User: The site on this Bacteroidota acyl-CoA thioester hydrolase mixes greasy side chains, which favor burial, with polar groups that need new partners once water is pushed aside. How can a minibinder satisfy both?

The target is: MNKELQSLHTVRFSDCDLFGHLNNARYLDYFLNAREDHLRNHYEMDLSTYYQQGVGWVVGSHEINYIKPAKYNEQICIKSSLIKASEQYLLVELQMLDAGQSAIKAVMWTRFIPVDVKTGRRANHSTSFMEFAKSIELENTFADGTIKERIVRLLTERKISLNA

The starting binder is: GSRFEITPSGYPDVEARRVVYAAANAIPFGSTLTVDPDFDDPDEVTIVAVIESDDSDDREERTVRLPRVRR

Folding the sequences together gives this model.
């Protein structure tokens, strides 16, 4: 099963500042919307169906590094992967790149917290959901480290690839 | 007891989203923003925003406390 998902997006007029750059807060929207679409399109995981069954997810935290601006009308690529799953949360890595994937524009780690929709309280992932989550979890050595360490590795790998 | 307001945006409540968005808009390129809201308190949201430079071990931590609208 493909665990590194991606999509193309166009930076829209209403999402830009007066310098024609994607507003920093709008990066979060582009990332979150893309992850939802990735889940629906590649895993048939529809968040609205889970919500109707009483399970929702909320953002528990963000770690985001802004490396290069995205510009009005630029086509960009968003990549997403589940890098760590537990009963208490999901850790997702998102990357924004240029369309050709030659340069990274931003990297985000987001922790999603399951909640019981009826009570509004934190919940644990069910056993069956954990089986699914583990089946799509990207095997990696970096999720227990820091996002800064991860970004250094990502940029170093691209620098080596470009010099070859 | 303690409750989140569940919104379509995926944030625990509207005020948490507003604080996260404001923090994101305030940081410069070449920095990492970490935002870790604490939603366990029924009366307030505590949001810790950490700004770390890419080129040093320097970090700035800011804490914002916002009252919650209870239902």
């Amino acid at each position: 099963m493909n665990k590194e998902l991606q999509s193309l997006h166009t930076v829209r007029f209403s999402d830009c500042d007066l310098f024609g750059h994607l507003n920093n807060a709008r990066y979060l929207d582009y990332f979150l919307n893309a992850r939802e679409d990735h889940l629906r399109n590649h895993y048939e995981m529809d968040l609205s169906t889970y919500y109707q069954q009483g399970v929702g997810w909320v953002v528990g935290s963000h770690e985001i590094n802004y490396i290069k601006p995205a510009k009005y009308n630029e086509q960009i690529c968003i990549k997403s992967s589940l890098i760590k799953a537990s009963e208490q949360y999901l850790l997702v890595e998102l990357q924004m790149l240029d369309a050709g994937q030659s340069a990274i524009k931003a990297v985000m780690w987001t922790r999603f917290i399951p909640v019981d929709v009826k009570t509004g309280r934190r919940a644990n992932h069910s056993t069956s959901f954990m089986e699914f989550a583990k089946s799509i979890e990207l095997e990696n050595t970096f999720a227990d480290g820091t996002i800064k360490e991860r970004i250094v590795r990502l940029l170093t790998e691209r620098k080596i690839s470009l010099n070859a | 007891g303690s409750r989140f307001e569940i919104t379509p945006s995926g944030y625990p409540d509207v005020e948490a989203r507003r604080v996260v968005y404001a923090a994101a808009n305030a940081i410069p390129f070449g920095s990492t923003l970490t935002v870790d809201p604490d939603f366990d308190d029924p009366d307030e949201v505590t949001i810790v925003a950490v700004i770390e430079s890419d080129d040093s071990d320097d970090r700035e931590e800011r804490t914002v406390r916002l009252p919650r609208v209870r239902r």

Reply: Comparing each mutant with the running best offers clues. All structures and binding changes here are computed, with no measurement to confirm them. The first running best is the starting binder, which cannot be placed reliably on the target.

User: What does changing the binder's isoleucine 27 to lysine do?

Reply: Ile27 has no dependable contacts to describe. The mutation is predicted to diminish binding. The mutant's placement is also uncertain, so no contact explains the loss.

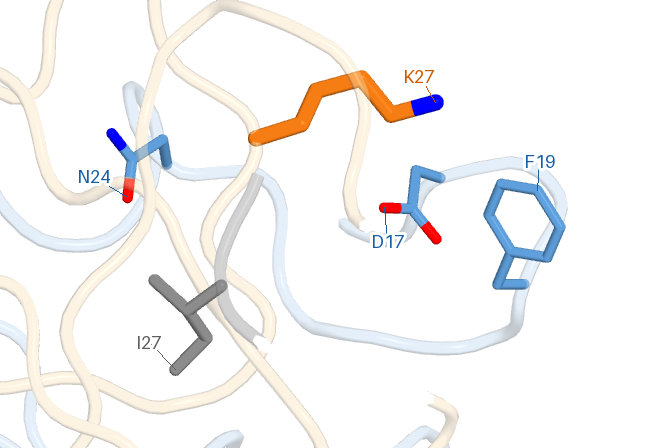
Isoleucine 27 to lysine, with the old side chain gray, the new one orange, and target Asp17, Phe19 and Asn24 blue. Dashes in these pictures mark polar contacts in a single prediction; the description keeps to bonds found in a majority of the models.

User: And serine 9 to glutamine?

Reply: The partners of this loop serine are unknown. Predicted binding stays about level with the longer polar side chain, and the binder's position remains unresolved.

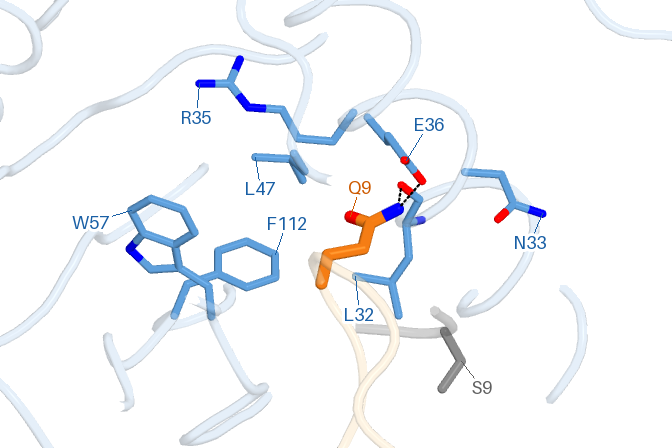
Serine 9 to glutamine, with target residues including Leu32, Glu36 and Trp57.

User: What about phenylalanine 39 to serine?

Reply: Phe39, also in a loop, has no assignable contacts. Removing its ring is predicted to make little difference. With neither version docked convincingly, that says little about the ring's role in a formed interface.

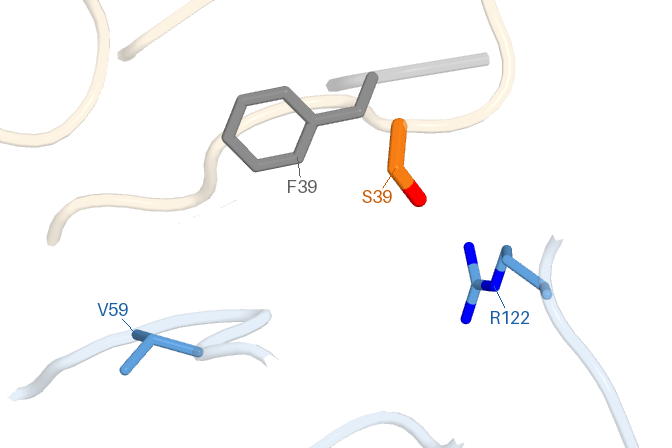
Phenylalanine 39 to serine, with target Val59 and Arg122.

User: How does isoleucine 6 to valine fare?

Reply: What this loop isoleucine touches is unclear. Trimming it by one carbon leaves expected binding much the same, and the placement is still doubtful.

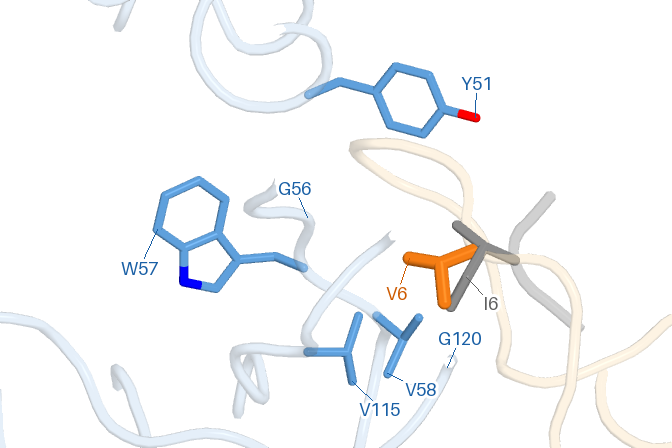
Isoleucine 6 to valine, with target residues including Tyr51, Val58 and Val115.

User: And tyrosine 11 to tryptophan?

Reply: Loop residue Tyr11 likewise lacks trustworthy contacts. The larger ring is predicted neither to boost nor to diminish binding, and no clear docking emerges.

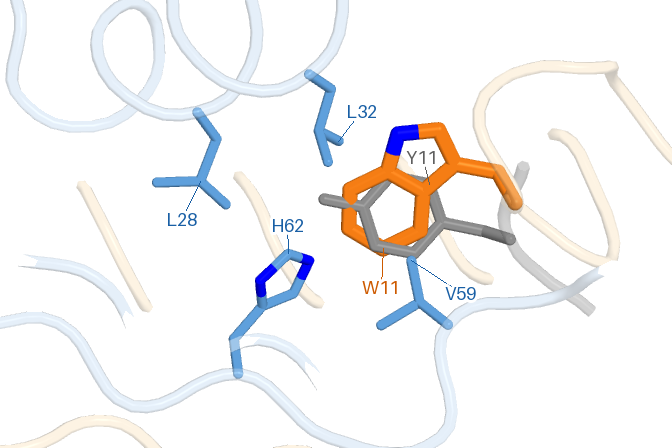
Tyrosine 11 to tryptophan, with target Leu28, Leu32, Val59 and His62.

User: What happens with isoleucine 27 to alanine?

Reply: The partners of Ile27, in its loop, are still undefined. This mutation is predicted to boost binding greatly, and the mutant becomes the running best. Ala27 rests against target Tyr66, while its backbone hydrogen bonds to target Asn24. Since both isoleucine and lysine do worse, a small side chain probably lets the loop approach closely enough for these contacts.

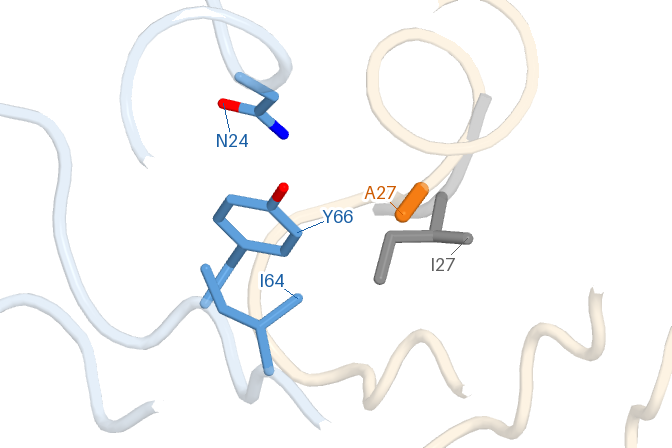
Isoleucine 27 to alanine, with target Asn24, Ile64 and Tyr66.

User: With Ala27 in place, what about glutamate 60 to threonine?

Reply: Glu60, on the binder's third strand, makes no lasting contact with the target. Predicted binding holds steady. Threonine makes none either, which may be why losing the charge matters little.

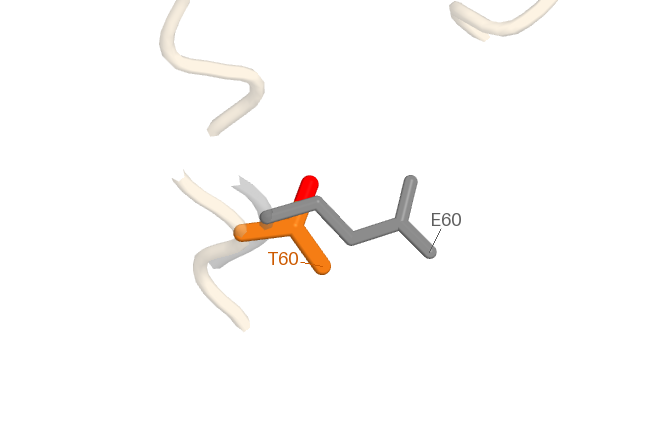
Glutamate 60 to threonine, with no target residue near enough to draw.

User: And alanine 24 to valine?

Reply: Ala24, on the binder's helix, sits against target Ala25. Valine is predicted to diminish binding sharply, so alanine stays. The mutant can no longer be placed reliably. The likely cause is crowding, as two extra methyl groups enter a close contact between helices, though valine also suits helices less well.

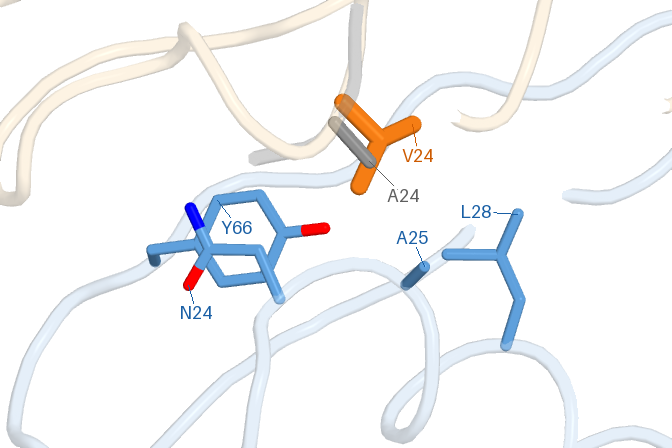
Alanine 24 to valine, with target Asn24, Ala25, Leu28 and Tyr66.

User: What does alanine 49 to leucine do?

Reply: Ala49 lies on the binder's second strand, without a steady target partner. A boost in binding is predicted, and Leu49 joins the running best. Leucine has no such partner either, but binder Val35 now packs against target His62, and binder Arg17 is no longer close to the like charge of target Arg26. The effect seems indirect, perhaps through altered packing within the binder.

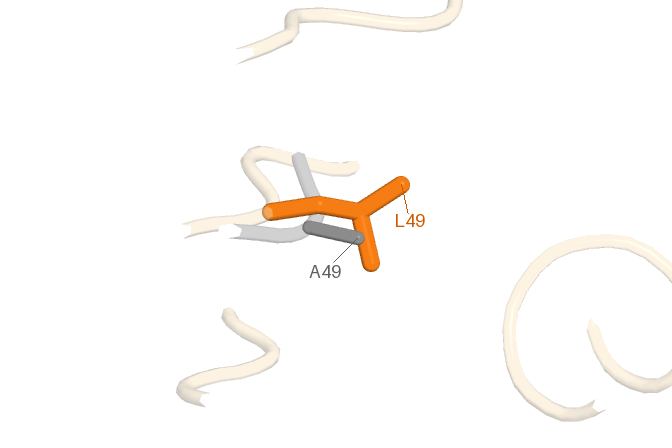
Alanine 49 to leucine, with no target residue in drawing range.

User: How about aspartate 13 to glycine?

Reply: Asp13 is a loop residue with no persistent target contact. Binding is predicted to be essentially unchanged. Glycine also finds no partner, suggesting that the carboxylate is dispensable.

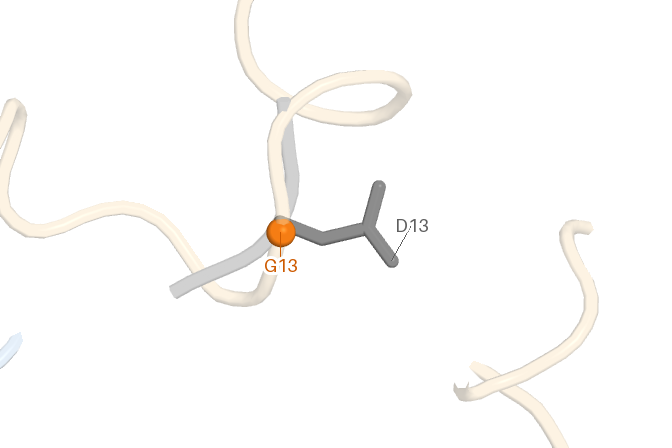
Aspartate 13 to glycine, with no target residue close enough to show.

User: And proline 37 to isoleucine?

Reply: Pro37, on the binder's first strand, leans on target Gly60. The mutation is predicted to boost binding strongly, and it is carried forward with Ala27 and Leu49. Ile37 packs against target Val59 and forms a backbone-to-backbone hydrogen bond with target Gly60. The binder also shifts, bringing its Ile6, Tyr11 and Asn25 against target Val58, Leu32 and Ala25, respectively. Proline lacks a backbone NH, so replacing it plausibly lets the strand pairing extend, although the added packing may contribute too.

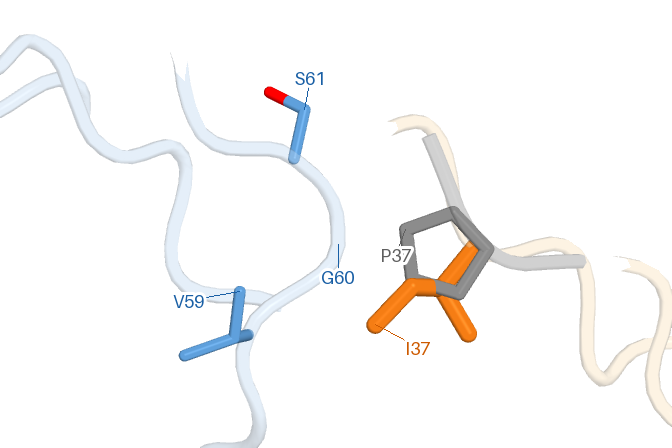
Proline 37 to isoleucine, with target Val59, Gly60 and Ser61.

User: From there, what about glutamate 5 to proline?

Reply: Loop residue Glu5 has no regular partner on the target. Predicted binding hardly moves. Proline grazes target Thr119 and Gly120, and binder Pro12 gains packing on target Val58. Possibly offsetting this, binder Ile37 and Asp40 lose their packing on target Val59 and Arg122, respectively, and binder Arg68 loses its hydrogen bond to the backbone of target Gly120.

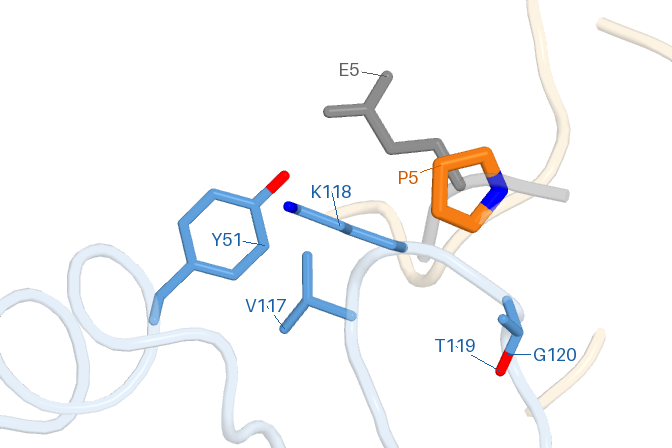
Glutamate 5 to proline, with target residues including Thr119 and Gly120.

User: And isoleucine 6 to leucine?

Reply: Ile6 now nestles against target Val58, Val115 and Gly120, with a backbone hydrogen bond to target Tyr51. The swap is predicted to leave binding about the same. Yet leucine keeps no steady target contact and binder Ile37 leaves target Val59, while binder Pro12 meets target Val58. These contacts do not explain why the cost is so small.

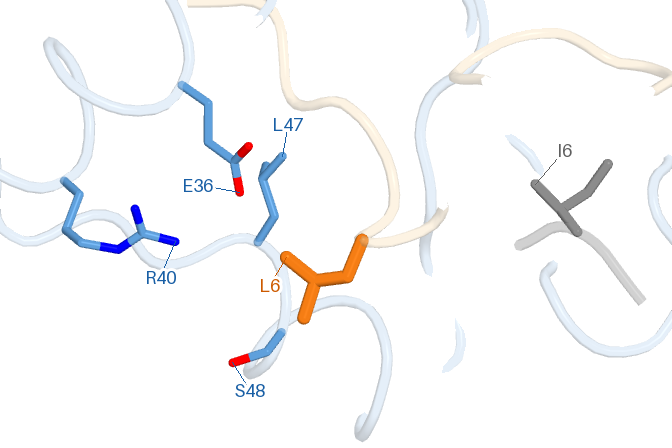
Isoleucine 6 to leucine, with the old binder overlaid on the new pose and target Glu36, Arg40, Leu47 and Ser48.

User: What comes of phenylalanine 4 to leucine?

Reply: Phe4, in the same loop, only brushes target Val117, Thr119 and Gly120. The predicted effect on binding is neutral. Leu4 packs against target Gly120, and binder Pro12 against target Val58. Binder Ile6, Ile37 and Arg68 lose their respective contacts with target Val58, Val59 and Gly120, so gains and losses may cancel.

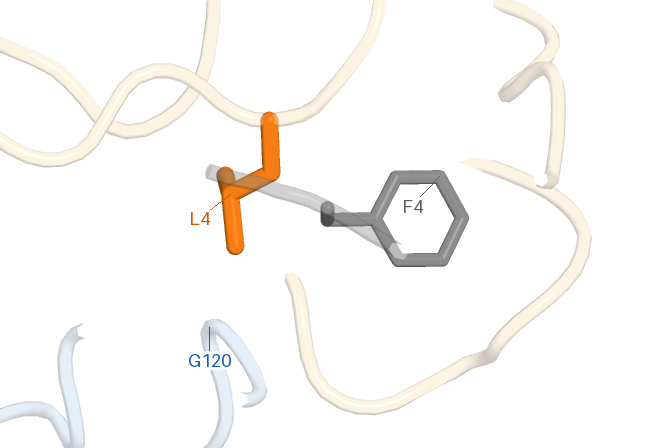
Phenylalanine 4 to leucine, with the old binder overlaid on the new pose and target Gly120.

User: And proline 12 to valine?

Reply: Pro12 skims target Val58 and Val59 from a loop. No appreciable change in binding is predicted. Valine only just reaches target Val58, and binder Ile37 slips off target Val59. Unlike at binder position 37, replacing proline adds no hydrogen bond to the target, which may explain the difference.

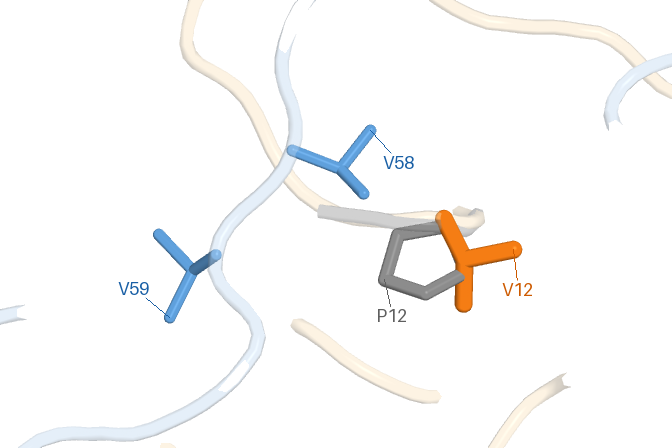
Proline 12 to valine, with target Val58 and Val59.

User: How does isoleucine 6 to phenylalanine compare?

Reply: Ile6 has its packing against target Val58, Val115 and Gly120 and its bond to target Tyr51. Modelled binding is similar with phenylalanine, which lies against target Tyr51 and Gly56 instead. This loop apparently accommodates several hydrophobic shapes.

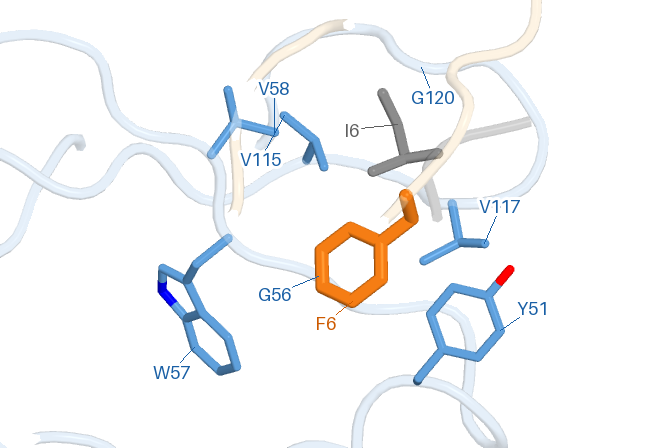
Isoleucine 6 to phenylalanine, with target residues including Tyr51, Gly56 and Val58.

User: What about glutamate 5 to phenylalanine?

Reply: Glu5 has no firm hold on the target. The mutant is predicted to bind about as well as the running best. Phe5 meets target Tyr51 and binder Pro12 meets target Val58, but binder Phe29 and Ile37 lose their packing on target Tyr27 and Val59, respectively. It looks like an even trade.

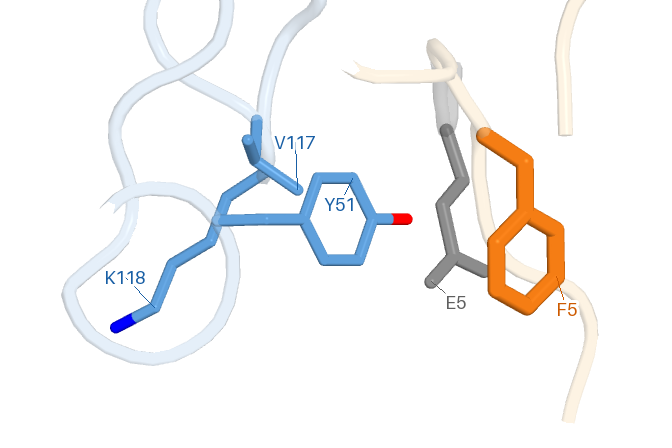
Glutamate 5 to phenylalanine, with target Tyr51, Val117 and Lys118.

User: And tyrosine 21 to alanine?

Reply: From the binder's helix, Tyr21 covers target Ala25, Leu28 and Asp29 and hydrogen bonds to that aspartate. Binding is predicted to remain roughly level. Alanine makes only glancing contact with target Ala25, and binder Ile6, Ile37 and Arg68 lose their respective contacts with target Val58, Val59 and Gly120. Compensation may come from binder Pro8, which gains a backbone-to-backbone hydrogen bond with target Trp57, and binder Pro12, which settles against target Val58.

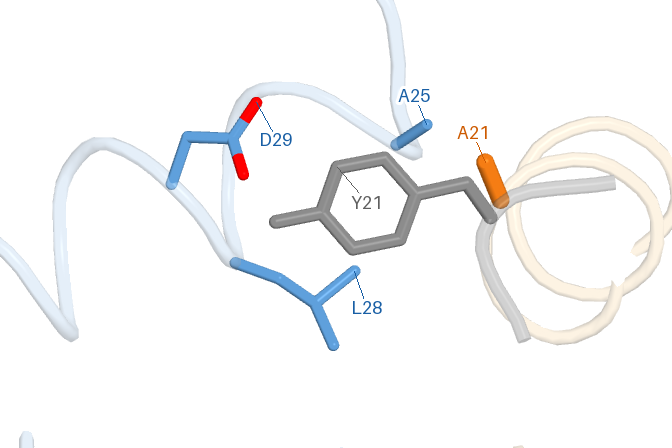
Tyrosine 21 to alanine, with target Ala25, Leu28 and Asp29.

User: What does glutamate 5 to tyrosine do?

Reply: Glu5 again starts without a stable target contact. Predicted binding is about the same, and tyrosine finds no lasting partner. Together with proline and phenylalanine, this suggests a permissive position.

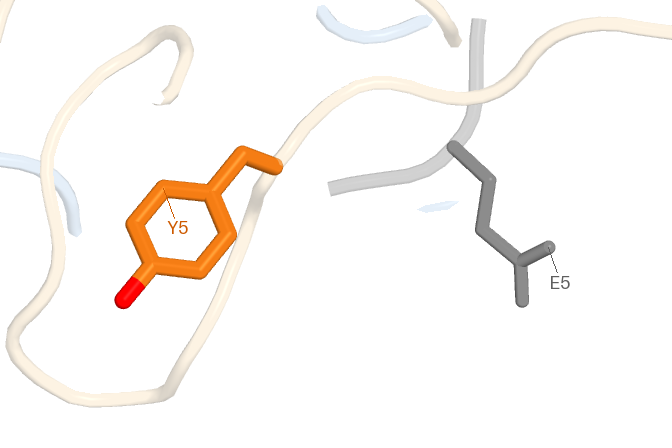
Glutamate 5 to tyrosine, with the old binder overlaid on the new pose and no target residue near enough to draw.

User: Which design comes out best overall?

Reply: It combines isoleucine 27 to alanine, alanine 49 to leucine and proline 37 to isoleucine. Together these are predicted to boost binding greatly over the start, with a confidently modelled interface.

Its sequence is: GSRFEITPSGYPDVEARRVVYAAANAAPFGSTLTVDIDFDDPDEVTIVLVIESDDSDDREERTVRLPRVRR

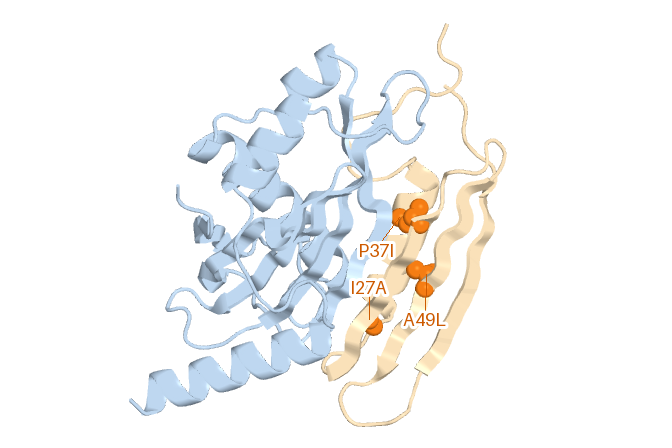
The whole final complex, with the target pale blue, the binder pale orange, and binder Ala27, Ile37 and Leu49 as orange spheres.

User: So what does this target want from a binder?

Reply: The predictions favor a strand that satisfies the target's polar backbone, flanked by hydrophobic packing. Binder Gly30 and Ser31 pair with the backbone of target Tyr66, and binder Leu33, Val35 and Ile37 pair with target Ile64, His62 and Gly60, respectively. Those three binder residues also supply aliphatic side chains for packing. Binder Gly10 adds a backbone bond to target Val59.

Aromatic rings cover the neighboring surface in the model. Binder Phe29 lies against target Tyr27, Tyr66, Lys68 and Pro69, binder Tyr11 against target Leu32, Val59 and His62, and binder Phe39 against target Val58, Ile113, Val115 and Arg122. On the polar side, binder Asp40 forms a salt bridge with target Arg122, and binder Thr32 and Asp54 hydrogen bond to target Asn65. No mutant establishes that these side chains are required.

The clearest predicted preferences in the binder are for alanine at positions 24 and 27, where space seems tight, and for a residue like isoleucine at 37, offering both a backbone NH and a hydrophobic side chain. Leucine is favored at 49, outside the contact surface, while positions 4, 5, 6, 12, 13, 21 and 60 tolerate the replacements tried without clear gain. The choices to avoid are valine at 24, isoleucine or lysine at 27, and proline at 37 in the pairing strand.